# Fitting a minibinder to chemotaxis protein CheY

This site on CheY, a chemotaxis protein from Gammaproteobacteria, posed a problem of mixed chemistry. A binder had to cover a nonpolar patch of leucine, phenylalanine and proline while accommodating the acidic and basic side chains around it.

Target sequence: MKENHKNKHLVIIEDDVELAILLSAFFEKNGFSVCLKHSGKAGLEYSLKHQPDFVLLDLMLPEVDGICVCRALQNRFQGKIIVLTASEDDIDQIMLLEMGADDYIQKPVNPRIILARLRNLIRLSTHCQSNQPSEQLSIGPFQLNFPRRSVYKDERNLEMTDSEFTLFSLLARNADNIVTRDDISRQLFGRDFDGLDRSIDNKVMNLRKKIGDELPYQFIITVRGKGYLLVNDKQEACY

Starting minibinder, 71 residues: SPNLTPEEREQREANDLEAITLFFFMLQWRRARPIPPEEQERLQEFYDMQRRGEPIDMDELRELYLAINAQ

None of these binders was made or assayed; all structures and effects on binding were computed. Each mutant was built on the current lead, initially the starting design, and every mutation was in the binder.

## The middle of the first helix

The Ile20→Val/Arg30→His mutant shortened an isoleucine that lay against target Leu22, Phe26 and Lys29, and replaced an arginine salt-bridged to target Asp16 and Glu18. Its predicted binding showed a loss relative to the current lead. No reliable bound pose emerged. Reduced packing or lost charge pairing could have been responsible, but the two were not separated.

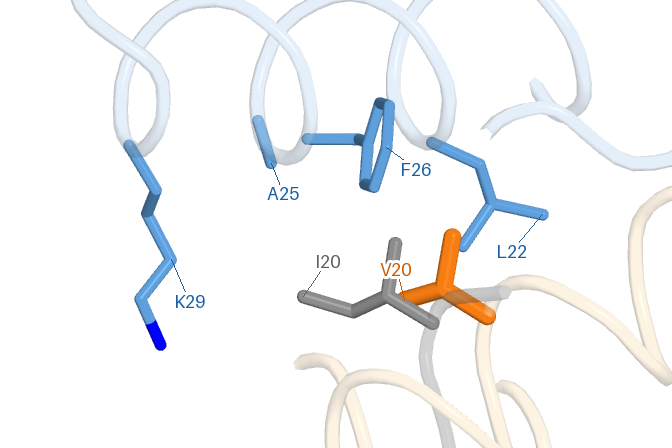
Ile20→Val, with the old side chain in gray, the new one in orange, and target Leu22, Ala25, Phe26 and Lys29 in blue. Dashes in these pictures mark polar contacts in a single prediction; the text follows the consensus of the predictions, so the two can differ.

Thr21→Asn changed a residue resting on target Pro111. For this mutant, modelled binding probably deteriorated. The binder could not be placed with confidence, though a polar amide was plausibly a poorer partner for the proline ring than threonine's methyl group.

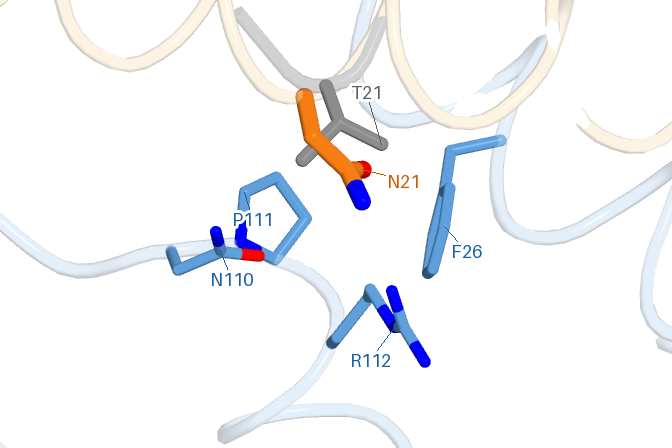
Thr21→Asn near target Phe26, Asn110, Pro111 and Arg112.

Trp29→Val removed an indole that leaned on target Pro108. Under this mutation, predicted affinity went down. The bound arrangement was uncertain. Aromatic rings pair well with proline, and valine may have been too small to substitute.

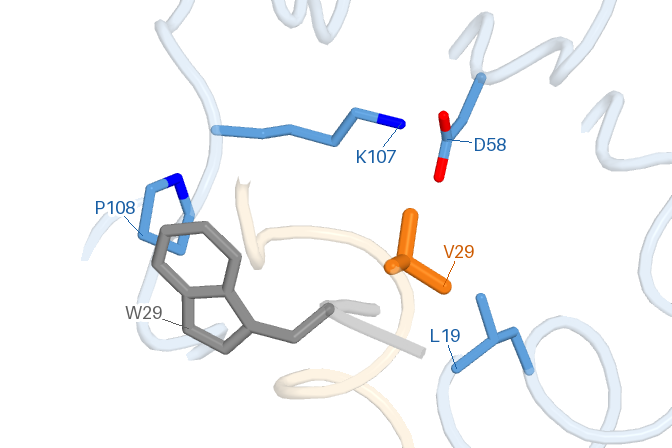
Trp29→Val, laid onto the earlier design's pose, with target Leu19, Asp58, Lys107 and Pro108.

Phe23→Asp put a carboxylate where a phenyl ring had met target Leu22. The mutation seemed to diminish computed affinity. It gave no dependable pose; the likely cost was trading nonpolar contact for a charge beside leucine.

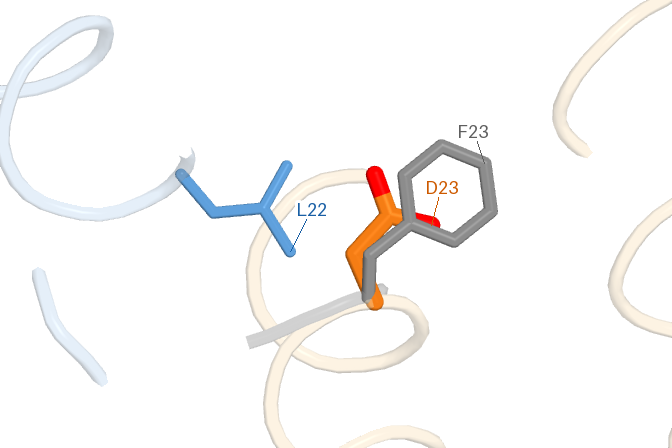
Phe23→Asp beside target Leu22.

## The rim of the site

Arg31→Val removed salt bridges to target Asp15 and Asp16. Its effect was to keep predicted affinity about the same, and it was not retained. Valine touched target Met60 instead, so a nonpolar contact may have offset the lost ion pairs.

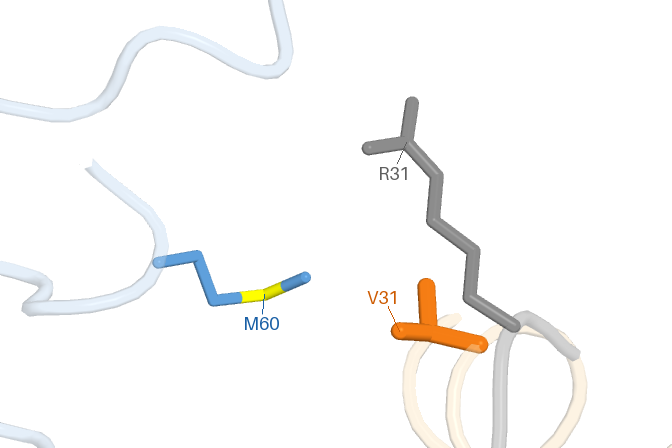
Arg31→Val near target Met60, with the old binder laid onto the new pose.

Leu17→Glu replaced a leucine in contact with target Phe26 and Lys29. As a result, predicted affinity increased, and this mutant became the current lead. The glutamate formed a salt bridge with target Lys29, suggesting that an acid suited this basic edge. Elsewhere, binder Leu27 met target Glu18, binder Gln28 met target Leu19, and binder Gln44 hydrogen-bonded to target Glu18.

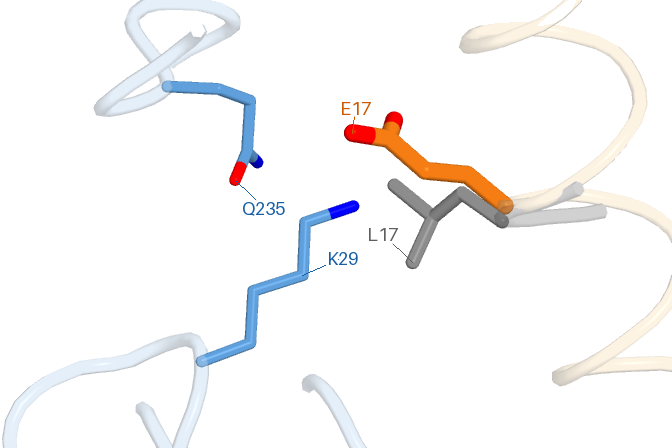
Leu17→Glu with target Lys29 and Gln235, the old binder laid onto the new pose.

Gln50→Trp altered a second-helix residue that had no persistent contact with CheY. When binding was computed, the result was a large gain over the current lead, and the mutation was carried forward. The indole covered target Leu22 and Ala25, probably burying nonpolar surface that glutamine had left open. Binder Asp16 also paired with target Lys29 and binder Ile20 met target Phe26, while binder Gln28 left target Leu19.

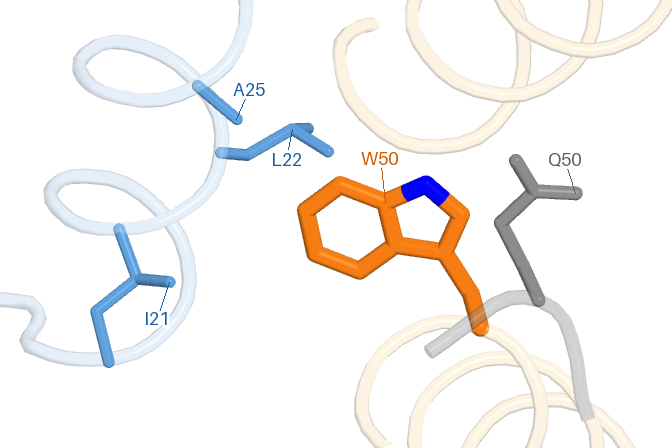
Gln50→Trp with target Ile21, Leu22 and Ala25.

## Along the first helix

Phe23→His placed a smaller, more polar ring at the position facing target Leu22. For this mutant, predicted binding deteriorated sharply, and no trustworthy pose was found. Together with the aspartate result, this suggested that the position needed hydrophobic character, and that a ring alone was insufficient.

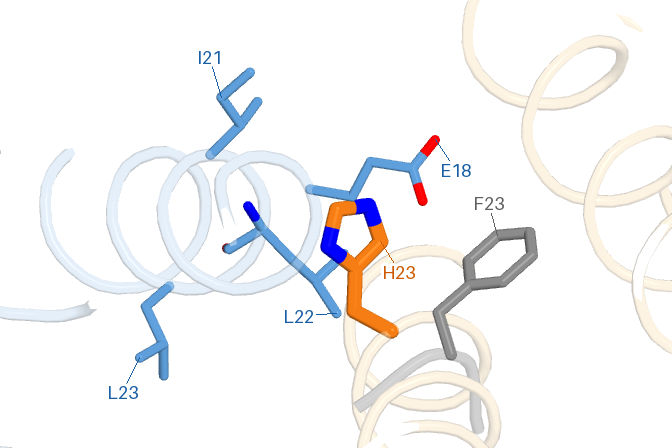
Phe23→His, laid onto the earlier design's pose, with target Glu18, Ile21, Leu22 and Leu23.

Asp16→Tyr/Arg30→Tyr replaced an aspartate paired with target Lys29 and an arginine paired with target Asp16 and Glu18. Under these mutations, modelled affinity fell. Binder Tyr16 lay against target Lys29, Tyr30 found no lasting partner, and binder Arg31 shifted from target Asp15 to target Asp16. Lost charge pairing was a likely cause. Both mutants lacking binder Arg30 had fared worse, but neither isolated its contribution.

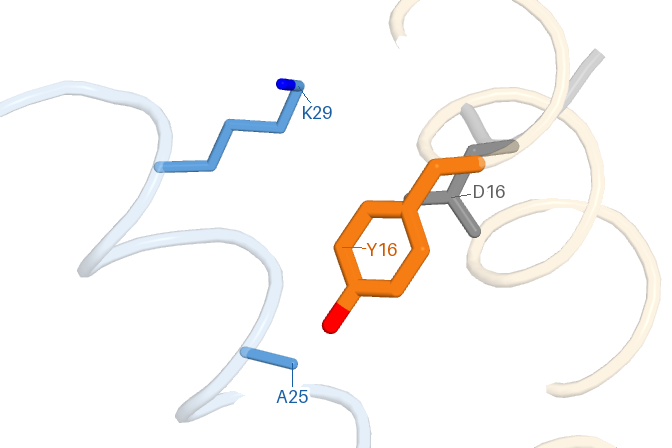
Asp16→Tyr near target Ala25 and Lys29.

Ile20→Tyr enlarged a side chain seated on target Leu22 and Phe26. It appeared to diminish predicted affinity greatly. The tyrosine kept those partners, reached target Pro111 and hydrogen-bonded to the backbone of target Leu22. However, binder Phe23 lost target Leu22, and binder Asp16 lost its salt bridge. The bulky ring may have made its own contacts at its neighbours' expense.

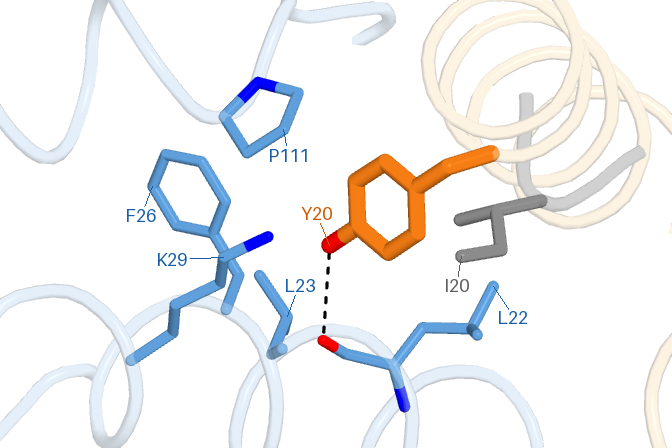
Ile20→Tyr among target Leu22, Leu23, Phe26, Lys29 and Pro111.

Gln11→Glu added a charge at a position with no regular target partner. This left computed affinity essentially unchanged, and the current lead stood. The glutamate also stayed clear of CheY, presumably too distant to matter, although binder Trp50 picked up target Ile21.

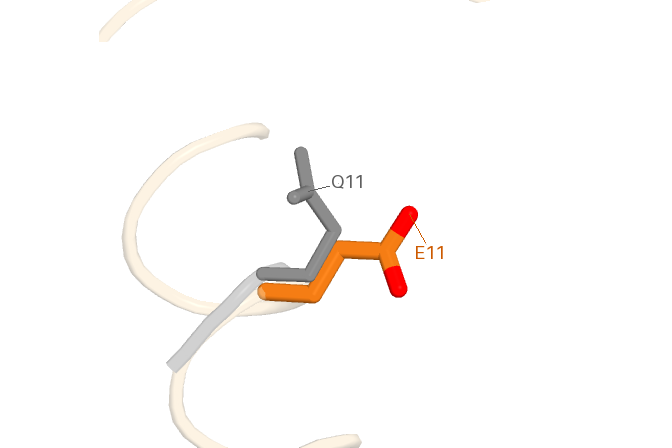
Gln11→Glu, with no target residue close enough to be drawn.

## The leucine patch and the proline-containing loop

Thr21→Trp replaced a threonine that only grazed target Asn110 and Pro111 in the current lead. As a result, expected affinity decreased. Tryptophan contacted both, hydrogen-bonded to the asparagine and reached target Pro216, but binder Phe25 lost target Val109 and Asn110. The indole may have crowded that phenylalanine away from the loop.

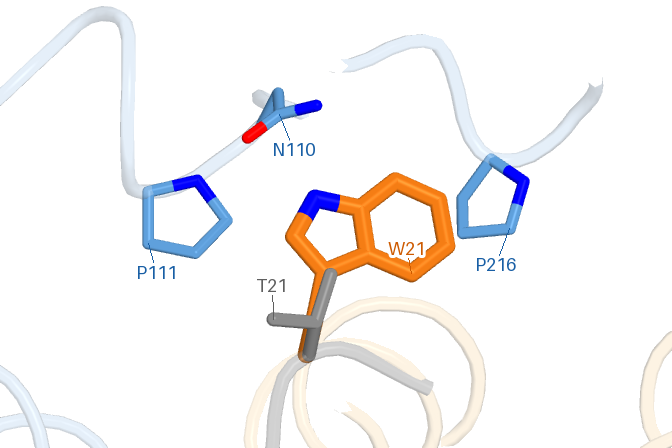
Thr21→Trp with target Asn110, Pro111 and Pro216, the old binder laid onto the new pose.

Leu27→Phe changed a residue lying across target Glu18 and Leu19. The binding prediction came out at rough parity with the current lead, which was kept. The ring added target Leu22, while binder Phe24 lost target Leu22 and Ile114, and binder Gln44 lost its hydrogen bond. Packing seemed merely to have been redistributed.

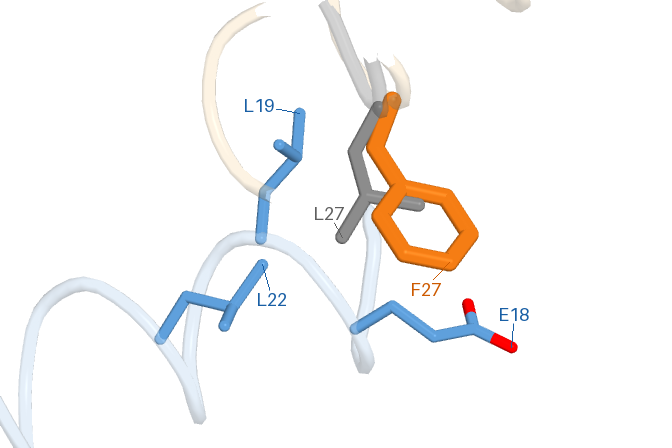
Leu27→Phe with target Glu18, Leu19 and Leu22.

Thr21→Ile/Phe24→Tyr changed the threonine that brushed target Asn110 and Pro111, along with a phenylalanine surrounded by target Leu19, Leu22, Leu23, Val109, Pro111 and Ile114. For this mutant, modelled binding probably improved, and it became the current lead. Binder Ile21 settled against target Pro111 and Arg112. Binder Tyr24 kept target Leu19, Leu23 and Pro111 and hydrogen-bonded to target Asp58. Among other shifts, binder Glu13 paired with target Lys29, and binder Arg30 lost target Asp16.

Isoleucine plausibly supplied packing without asparagine's polarity or tryptophan's bulk, while the tyrosine hydroxyl reached an acid beside the nonpolar patch. Neither mutation was tried alone, so the gain could not be assigned to either.

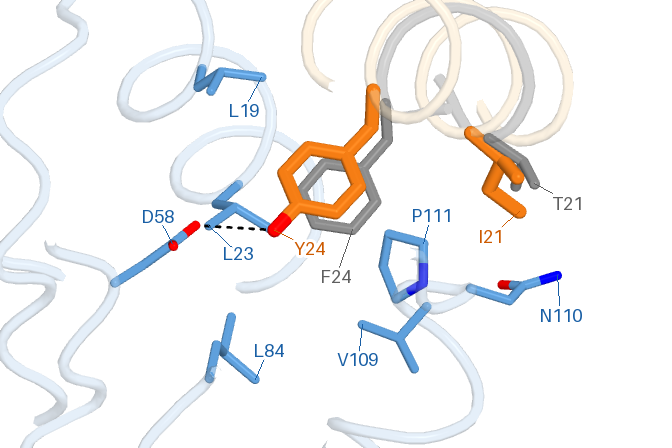
Thr21→Ile/Phe24→Tyr with target Leu19, Leu23, Asp58, Leu84, Val109, Asn110 and Pro111.

Phe25→Tyr added a hydroxyl to a ring resting along target Pro108, Val109 and Asn110. Under this mutation, predicted affinity held about steady, and it was not adopted. Tyrosine preserved that packing and hydrogen-bonded to the backbone of target Asn110, but binder Glu13 lost target Lys29 and binder Gln28 lost target Leu19. The new bond may only have balanced those losses.

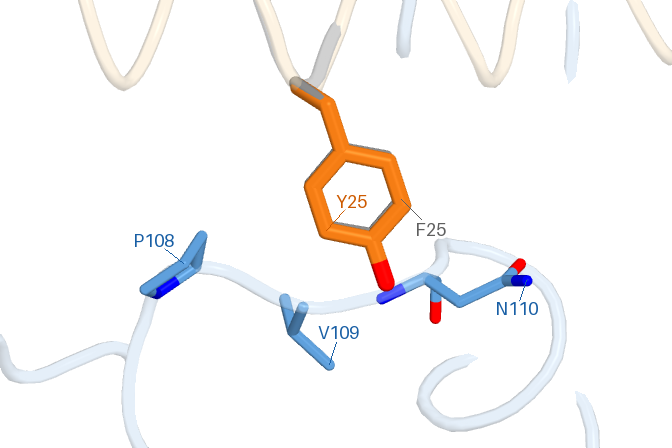
Phe25→Tyr along target Pro108, Val109 and Asn110.

## The whole interface

The best design overall carried Leu17→Glu/Thr21→Ile/Phe24→Tyr/Gln50→Trp. It was predicted to bind far better than the starting design, and its interface was modelled with confidence.

Final sequence: SPNLTPEEREQREANDEEAIILFYFMLQWRRARPIPPEEQERLQEFYDMWRRGEPIDMDELRELYLAINAQ

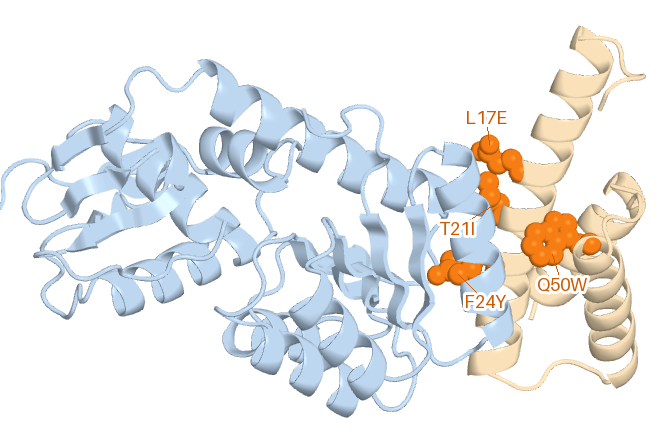
The final complex, with CheY in pale blue, the binder in pale orange, and side chains that differ from the start as orange spheres.

The predictions favored a hydrophobic centre on the binder's first helix. Isoleucines at positions 20 and 21 covered target Phe26 and Pro111, and phenylalanine at 23 met target Leu22. Tyrosine at 24, introduced together with isoleucine at 21, combined leucine packing with a hydrogen bond to target Asp58. Either phenylalanine or tyrosine served at 25, and leucine or phenylalanine at 27. Tryptophan was preferred to valine at 29, although the final contacts did not explain why. On the second helix, tryptophan at 50 extended the covered surface over target Ile21, Leu22 and Ala25.

At the rim, the predictions favored complementary charges. Binder Glu13 and Asp16 faced target Lys29, binder Glu17 ended up paired with target Arg112, and binder Arg30 met target Glu18; binder Arg31 was replaceable by valine. The predictions argued against polar residues at binder position 23, asparagine at 21, large aromatics at 20 or 21 and, less certainly, removing the arginine at 30. They also disfavored new contacts that came at the cost of a neighbouring side chain's packing.